Interviewer: The target is bacterial D-aminoacyl-tRNA deacylase: MIGLVQRVKQAAVEIDQLPVCAIGRGILLFLAIEKGDNEKNGDLLIEKVLNCRIFSDQSGKMNLSLLDIRGELLIVPEFTLAGKIAKGKRPSFDMAAPAEVAKKLFDYVSGQIENKYKAVKKGYFGADMSVYLINDGPVTFWLKC

The starting antibody Fv is: VH: EVQLVQSGAEVKKPGASVKVSCKASGYTFTKYYLHWVRQAPGQGLEWMGRINPYSGTTNYAQKFQGRVTMTRDTSISTAYMELSRLRSDDTAVYYCARILSDYWGQGTLVTVSS VL: QSVLTQPPSVSEAPRQRVTISCSGSSSNGVVEVFHWYQQLPGKAPKLLIYYDGQRPAGVSDRFSGSKSGTSASLAISGLQSEDEADYYCAATEVEDKRYVFGGGTKLTVL

Structure prediction before any mutation:
């Protein structure tokens, strides 16, 4: 299971040019479900995303988590994180889970985060989404669980 | 400079149809949805629907489903809104807009009276 | 159908702060992301706040937006006579890809 974490000043999702969710200061998480992933992979990813220390404290050091700053979280399904671009330059998605499995695990991860943290928004699985963000930093982390 | 220029005021009888045009300039016409919003005298804003000028795909407010038709002609960068089976409570100013980019047409007054 | 409820009118003295509320009532449960428009008499609406709390370029920082649960608020500080207008909240009905306006609030500066 792959998560791309970006520290943002703001982020939003539009579908067909309609705003469907938005956050202020916090984390934009792109989430990819891989073949063989299960709920344990999701539980580990959730823990890392909520507790990773990527926000500055009063001394300017990245010592604060999303929970510490009471920030917002936007979770966006992004299966292409499981993709590879080889010499042929055409992307391969052999490691991405089938859509039905990926949707179930995405809903599980989203639901579990919502149970632990109320300032959560999510994108729509399988939709063509426009994602707007201002990366605050930049600060970007790639997570694999 | 982005501009949305609408057709002129119209007077119609109950039961007729009206077709309002909206000519876009200063941007790529097919890139942005156009929305239609109306406002009856002394009343609030009422969203009618939108059209994707690239595909022609539409989404209508439920109130207008079956009476409104939104179309476009990409060769002249013009969108159209047609409202059929007019009644007196359809008297309003009709706007076309790129609603989240804050570009509005000047409005078209449609008066429905016997 | 989704309905956005605003008070029909609010009033406050010059230089004071006023808050205009917008409450989403949802028969289908999918009213998201609030925007605010100002409409001066005889003019087309003007976007004041989008994405719950963001200001477009050129909008005074006297205008601020916030959201709490299914409710949104527009706050106007340092009230001026030029702020007398109608104010509309708006939101998206996500499943049906529809936009909706609130009924509007007439602001009087007294």
């Amino acid at each position: 299971m792959i998560g791309l974490v970006q520290r943002v000043k703001q982020a939003a999702v539009e579908i067909d040019q309609l705003p469907v969710c938005a956050i202020g200061r916090g984390i934009l998480l792109f989430l990819a479900i891989e073949k063989g992933d299960n709920e344990k992979n999701g539980d580990l990813l959730i823990e890392k995303v909520l507790n990773c220390r990527i926000f500055s404290d009063q001394s300017g050091k990245m010592n604060l988590s999303l929970l510490d700053i009471r920030g917002e979280l936007l979770i966006v399904p992004e299966f292409t994180l499981a993709g590879k671009i080889a010499k042929g330059k055409r992307p391969s998605f052999d490691m991405a889970a089938p859509a039905e499995v990926a949707k179930k695990l995405f809903d599980y991860v989203s639901g579990q985060i919502e149970n632990k943290y109320k300032a959560v928004k999510k994108g729509y699985f399988g939709a063509d989404m426009s994602v707007y963000l201002i990366n605050d930093g930049p600060v970007t982390f790639w997570l694999k669980c | 400079e982005v501009q949305l220029v609408q057709s002129g005021a119209e007077v119609k009888k109950p039961g007729a149809s009206v077709k309002v045009s909206c000519k876009a300039s200063g941007y790529t016409f097919t890139k942005y949805y156009l929305h239609w919003v109306r406002q009856a005298p002394g009343q609030g804003l009422e969203w009618m629907g939108r059209i994707n000028p690239y595909s022609g795909t539409t989404n209508y407010a439920q109130k207008f489903q079956g009476r409104v038709t939104m179309t476009r002609d990409t060769s002249i960068s013009t969108a159209y809104m047609e409202l059929s089976r007019l009644r007196s409570d359809d008297t309003a100013v009709y706007y076309c807009a790129r609603i989240l980019s804050d570009y509005w047409g000047q409005g078209t007054l449609v008066t429905v009276s016997s | 159908q989704s309905v956005l409820t605003q008070p029909p009118s609010v009033s406050e003295a010059p230089r004071q702060r006023v808050t205009i509320s917008c409450s989403g009532s949802s028969s289908n449960g999918v009213v998201e992301v609030f925007h605010w428009y100002q409409q001066l008499p005889g003019k087309a609406p003007k976007l004041l706040i989008y994405y719950d709390g963001q200001r477009p370029a050129g909008v005074s920082d006297r205008f601020s937006g916030s959201k709490s649960g299914t409710s949104a608020s527009l706050a106007i500080s340092g009230l001026q006579s030029e702020d007398e207008a109608d104010y509309y909240c708006a939101a998206t009905e996500v499943e049906d890809k529809r936009y909706v306006f609130g009924g509007g609030t007439k602001l009087t500066v007294l």

Designer: All structures and outcomes here are computed predictions, with no binding measurements behind them.

Interviewer: The first trial makes the replacements L:V31R and L:K97R. What do the old residues touch?

Designer: With H: and L: marking the antibody's heavy and light chains, target residues unprefixed, and each chain numbered sequentially, L:Lys97 forms a salt bridge with Asp16, while L:Val31 has no lasting contact. The variant ranks worse than the start, which remains our reference, the best design so far. L:Arg97 keeps the bridge and reaches Ile15, and L:Arg31 grazes Val20. However, H:Arg50 loses its hydrogen bond to Asp16's backbone and L:Val94 leaves Val20, which may outweigh the gains.

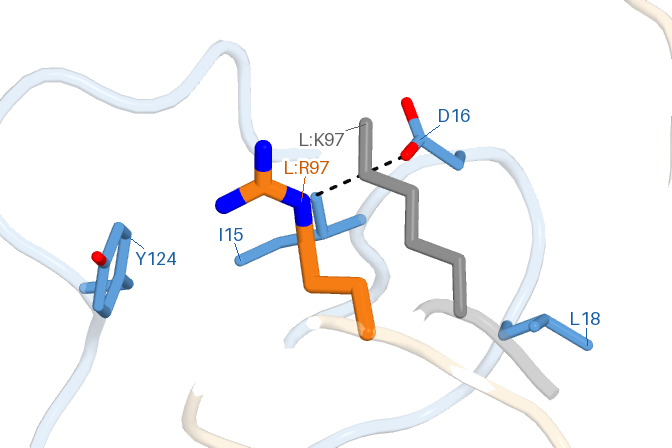
L:K97R near Ile15 and Asp16, with the old side chain gray, the new one orange and target residues blue. Each close-up shows one of several predicted models, with close polar atoms joined by dashes; only those that persist from model to model count as bonds in the text.

Interviewer: What about L:V33F with L:Y51F?

Designer: L:Val33 lies along the target strand from Pro19 to Ala22. L:Tyr51 contacts Ala12, Glu14, Pro19 and Ala22, hydrogen-bonding to Glu14. The pair is predicted to be strongly deleterious, leaving no reliable pose. A ring at L:33 may crowd the strand, and removing the tyrosine hydroxyl could also cost something.

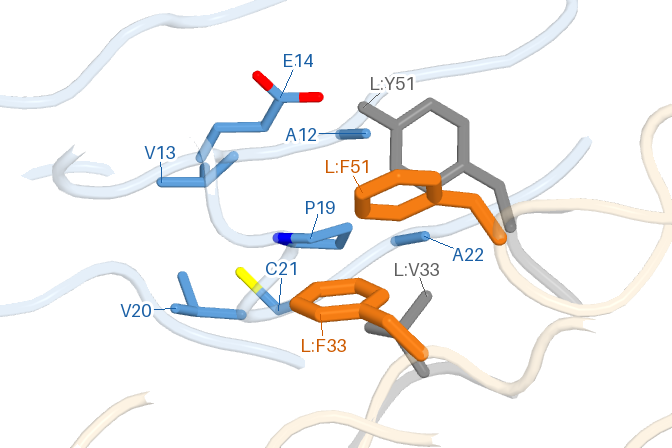
L:Y51F and L:V33F laid onto the reference pose, near Glu14 and Pro19 to Ala22.

Interviewer: And H:L100K with L:E32S?

Designer: H:Leu100 rests on Pro19, and L:Glu32 only brushes Val20 and Lys121. The modelled interface improves, making this the new reference. H:Lys100 lies against Glu14 and Gln17, forming a salt bridge with Glu14 and a hydrogen bond to Tyr132. L:Ser32 makes only faint contact, so the lysine's pairing with an acidic partner is the likelier explanation, though it isn't tested alone.

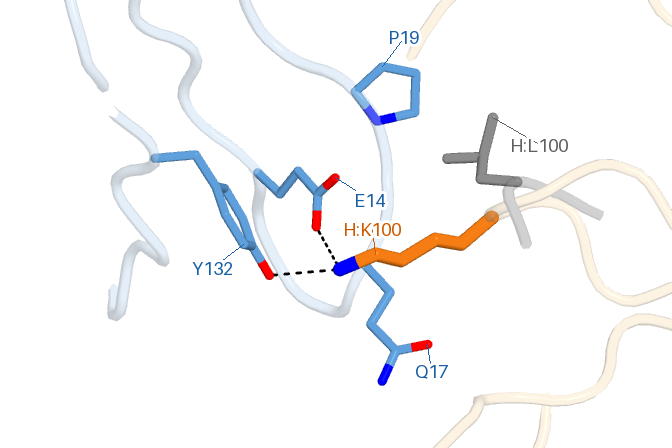
H:L100K beside Glu14, Gln17, Pro19 and Tyr132.

Interviewer: What happens with H:K100R and L:K97F?

Designer: H:Lys100 has those polar contacts, and L:Lys97 now leans on Ile15. The variant is far less likely to bind, by the model, which cannot place it with confidence. Arginine keeps the charge, but its broad tip may fit poorly between Glu14 and Tyr132. The phenylalanine could equally be responsible.

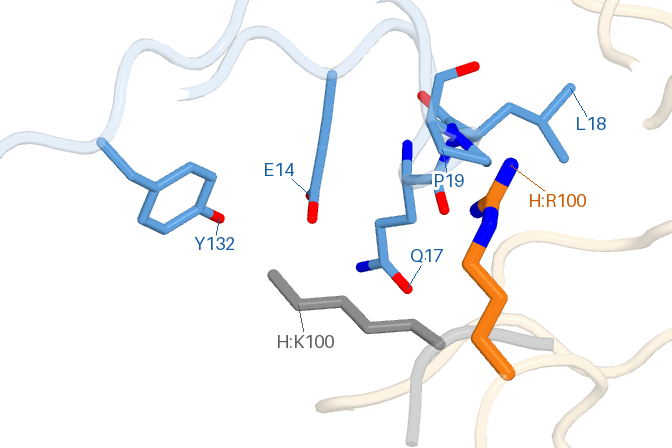
H:K100R superposed on the reference pose, near Glu14 and Tyr132.

Interviewer: How do H:K31L and L:Y51W fare?

Designer: H:Lys31 makes a backbone hydrogen bond with Gln17, while L:Tyr51 covers Ala12, Pro19, Cys21 and Ala22. The change is predicted to be neutral, so the reference stays. H:Leu31 retains the backbone bond. L:Trp51 trades Cys21 for Gln10 and Tyr132, suggesting that this surface accepts a larger ring without rewarding it.

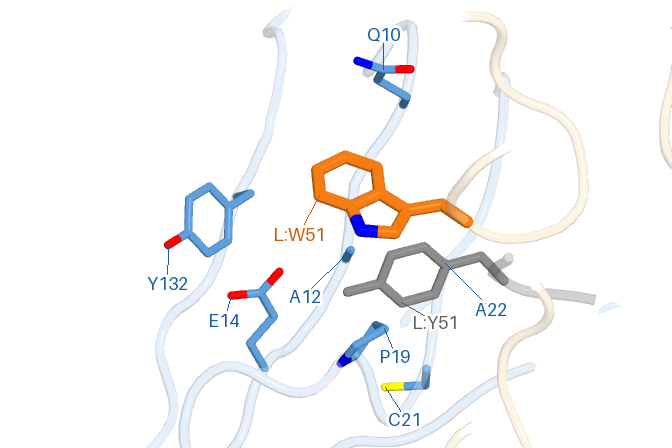
L:Y51W among Gln10, Ala12, Pro19, Ala22 and Tyr132.

Interviewer: Take H:Y33I with L:Y51K.

Designer: H:Tyr33 sits against Asp16 and Gln17 and hydrogen-bonds with both, and L:Tyr51 covers the patch around Ala22. This ranks far worse, with no dependable pose. Both rings disappear together, and lysine is probably a poor cover for a largely nonpolar patch, but their effects can't be separated.

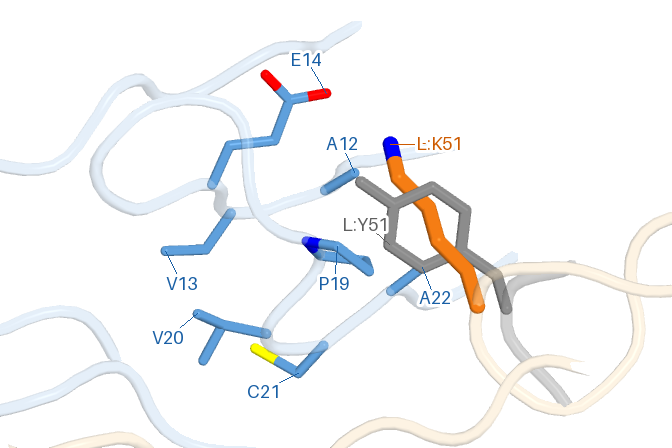
L:Y51K overlaid on the reference pose, near Ala12, Pro19, Cys21 and Ala22.

Interviewer: What do L:S32E and L:T92G do?

Designer: L:Ser32 skims Pro19 and Val20. L:Thr92 contacts Leu18 and hydrogen-bonds to Pro19's backbone. The pair is predicted to be harmless but no better, and isn't kept. Both new residues make only glancing contacts, while H:Arg50 regains its hold on Leu18 and Asp16's backbone, perhaps compensating. Restoring the glutamate without an overall penalty also fits the lysine having driven the earlier gain.

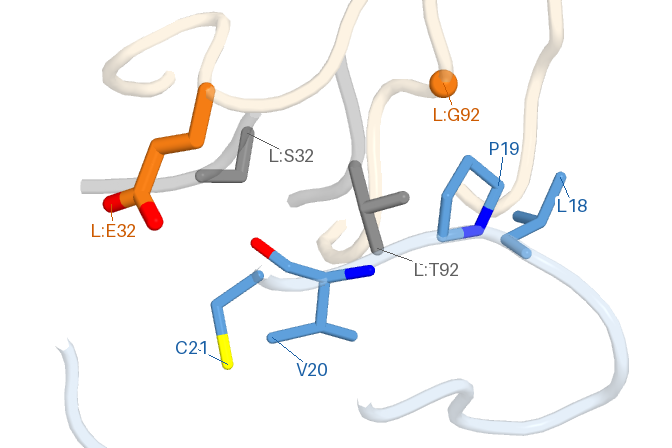
L:S32E and L:T92G along Leu18 to Cys21.

Interviewer: And H:K31D with L:R98A?

Designer: H:Lys31 has its backbone bond with Gln17, and L:Arg98 just reaches Leu18. The modelled interface deteriorates. Both contacts persist, so they don't explain the result. The binder does become more negative, which might matter near Glu14 and Asp16.

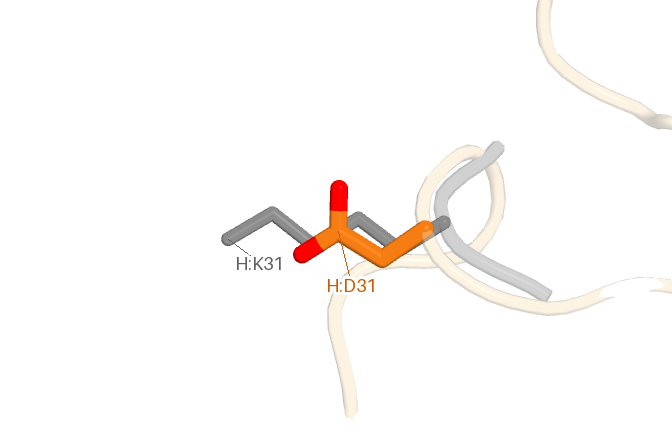
H:K31D, with no target residue close enough to draw.

Interviewer: What about H:Y33W with L:V33I?

Designer: H:Tyr33 holds Asp16 and Gln17. L:Val33 contacts Pro19 through Cys21, pairing backbone to backbone with Val20. These replacements are predicted to be very harmful. H:Trp33 still contacts the same loop, and L:Ile33 adds Ala22 but loses the backbone pairing. The salt bridge from H:Arg50 to Asp16 and the bond from H:Lys100 to Tyr132 also go. Extra bulk may push the partners out of alignment.

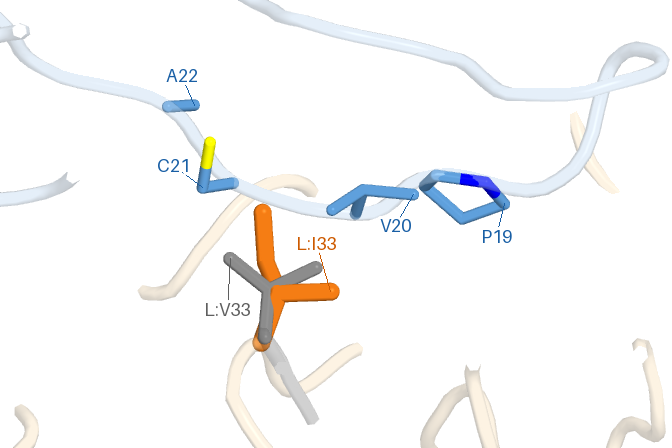
L:V33I against Pro19 to Ala22.

Interviewer: How about H:R50P with L:V94I?

Designer: H:Arg50 has that salt bridge with Asp16, and L:Val94 nestles against Val20 and Tyr124. The variant is more likely to bind, by the model, and becomes the reference. H:Pro50 makes no persistent contact, but L:Ile94 adds Ile15 and H:Ile99 meets Leu18. Better nonpolar packing plausibly outweighs an exposed salt bridge, for which water competes.

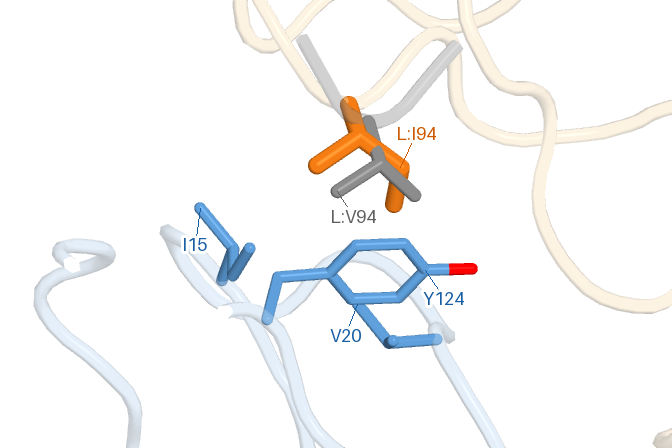
L:V94I among Ile15, Val20 and Tyr124.

Interviewer: What follows from L:I94V with L:R98A?

Designer: L:Ile94 touches Ile15, Val20 and Tyr124, while L:Arg98 grazes Leu18. This ranks worse, although the new residues keep the same partners. Valine may fill the space less fully. But L:R98A has now appeared in both this setback and an earlier one, so the arginine may matter in a way its contacts don't show.

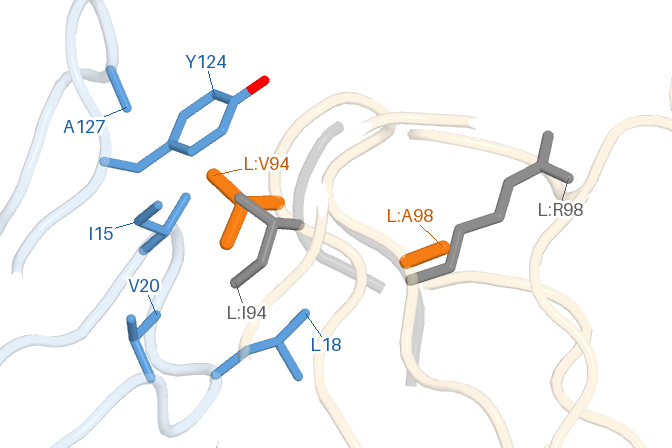
L:I94V and L:R98A near Ile15, Leu18, Val20 and Tyr124.

Interviewer: And L:V33D with L:K97R?

Designer: L:Val33 pairs with Val20's backbone and lies along Pro19 to Cys21, while L:Lys97 touches Ile15. The combination is predicted to be severely deleterious, and no trustworthy pose emerges. A charge beside nonpolar residues can be costly in some surroundings, but L:K97R also accompanied the first decline, so we can't single out the aspartate.

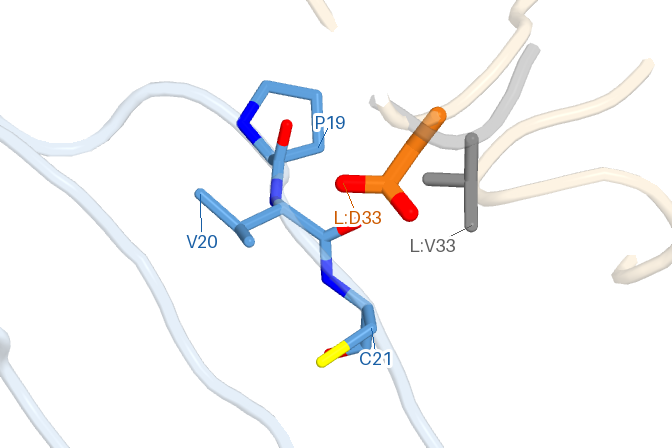
L:V33D placed on the reference pose, beside Pro19, Val20 and Cys21.

Interviewer: What do L:V30M and L:I94T give?

Designer: L:Val30 rests on Tyr124, as does L:Ile94, which also meets Ile15 and Val20. The design is less likely to bind, by the model. L:Met30 loses steady contact, while L:Thr94 keeps its partners but brings a hydroxyl among nonpolar groups. L:Ser32 and L:Val33 also lose contacts with the strand, suggesting that their loop loosens.

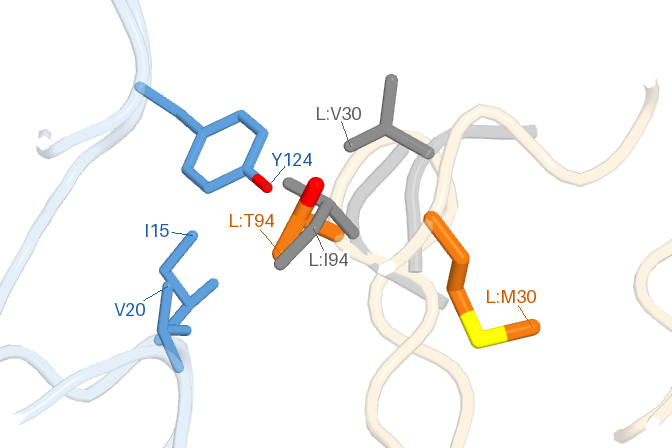
L:I94T and L:V30M near Ile15, Val20 and Tyr124.

Interviewer: What about H:Y32R with L:I94F?

Designer: H:Tyr32 brushes Gln17, and L:Ile94 occupies the same nonpolar niche. The pair ranks far worse, and its placement is uncertain. Phenylalanine may be too large for the niche, although the arginine's contribution is unknown.

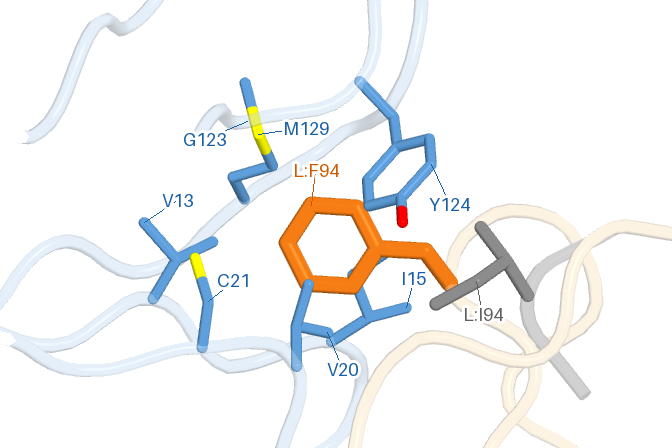
L:I94F laid onto the reference pose, near Ile15, Val20 and Tyr124.

Interviewer: And L:V33D with L:T92V?

Designer: L:Val33 still lines the strand, and L:Thr92 contacts Leu18 and bonds to Pro19's backbone. This is predicted to be beneficial, and becomes the reference. L:Asp33 preserves the Val20 pairing, hydrogen-bonds to Ala22's backbone and forms a salt bridge with Lys121, as L:Asp52 now does too. L:Val92 packs against Leu18, Pro19 and Val20, while L:His35 bonds to Pro19's backbone. The aspartate's charge apparently finds partners here. Given its earlier result, it may need L:Val92, or L:Arg97 may have been the problem.

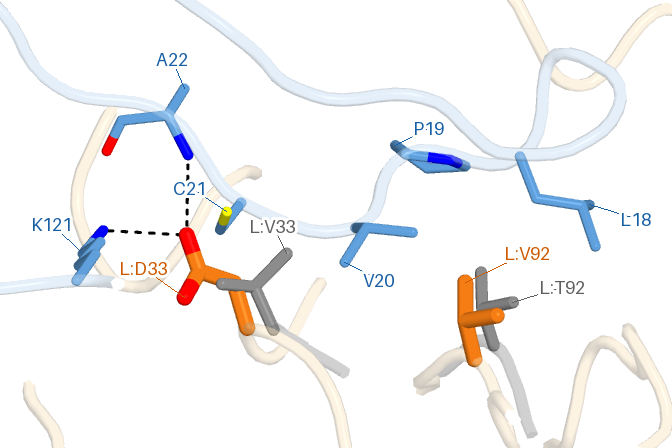
L:V33D and L:T92V beside Leu18 to Ala22 and Lys121.

Interviewer: How do L:D33Y and L:V92F fare?

Designer: L:Asp33 links Val20, Ala22 and Lys121, and L:Val92 covers Leu18 through Val20. The modelled interface deteriorates sharply. L:Tyr33 touches Cys21 and Lys121, but the backbone bonds and both salt bridges to Lys121 vanish. L:Phe92 gains Ile15 and loses Pro19. The rings probably prevent a close approach to the strand.

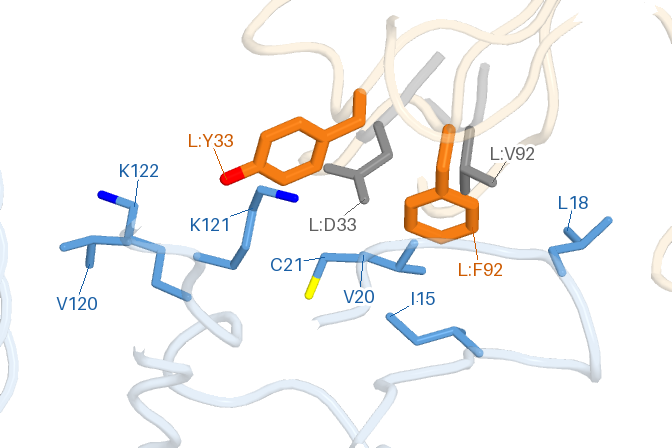
L:D33Y and L:V92F near Ile15, Leu18, Val20, Cys21 and Lys121.

Interviewer: Which design is best overall?

Designer: The one carrying H:R50P, H:L100K, L:E32S, L:V33D, L:T92V and L:V94I. It ranks far better than the start and has a confidently predicted interface: VH: EVQLVQSGAEVKKPGASVKVSCKASGYTFTKYYLHWVRQAPGQGLEWMGPINPYSGTTNYAQKFQGRVTMTRDTSISTAYMELSRLRSDDTAVYYCARIKSDYWGQGTLVTVSS VL: QSVLTQPPSVSEAPRQRVTISCSGSSSNGVVSDFHWYQQLPGKAPKLLIYYDGQRPAGVSDRFSGSKSGTSASLAISGLQSEDEADYYCAAVEIEDKRYVFGGGTKLTVL

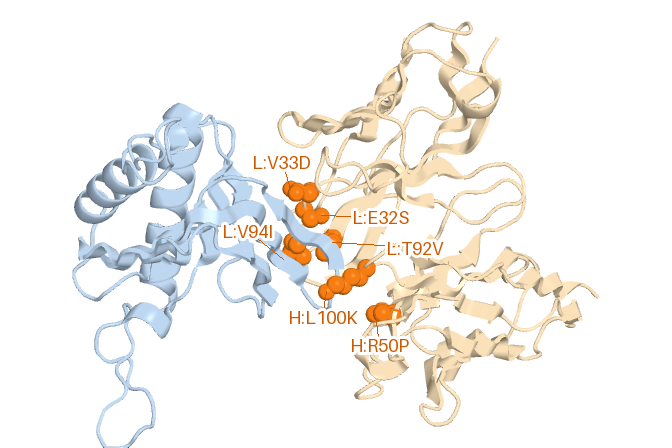
The final complex, with the target pale blue, the binder pale orange and side chains changed from the start as orange spheres.

Interviewer: What does this target want from a binder?

Designer: The predictions favor a close fit along Leu18 to Ala22, with backbone hydrogen bonds from L:Asp33 and L:His35. They favor compact nonpolar side chains, L:Val92 and L:Ile94, against Ile15, Leu18, Pro19, Val20 and Tyr124. On either side, they favor complementary charges: H:Lys100 for Glu14, and L:Asp33 and L:Asp52 for Lys121. H:Tyr33 is best kept against Asp16 and Gln17, and L:51 tolerates tyrosine or tryptophan over the strand.

They disfavor designs with more bulk at L:33, phenylalanine at L:92 or L:94, substitutes for L:Lys97, or alanine at L:98. Because every replacement comes paired with another, these preferences are inferences that may depend on the neighboring residues.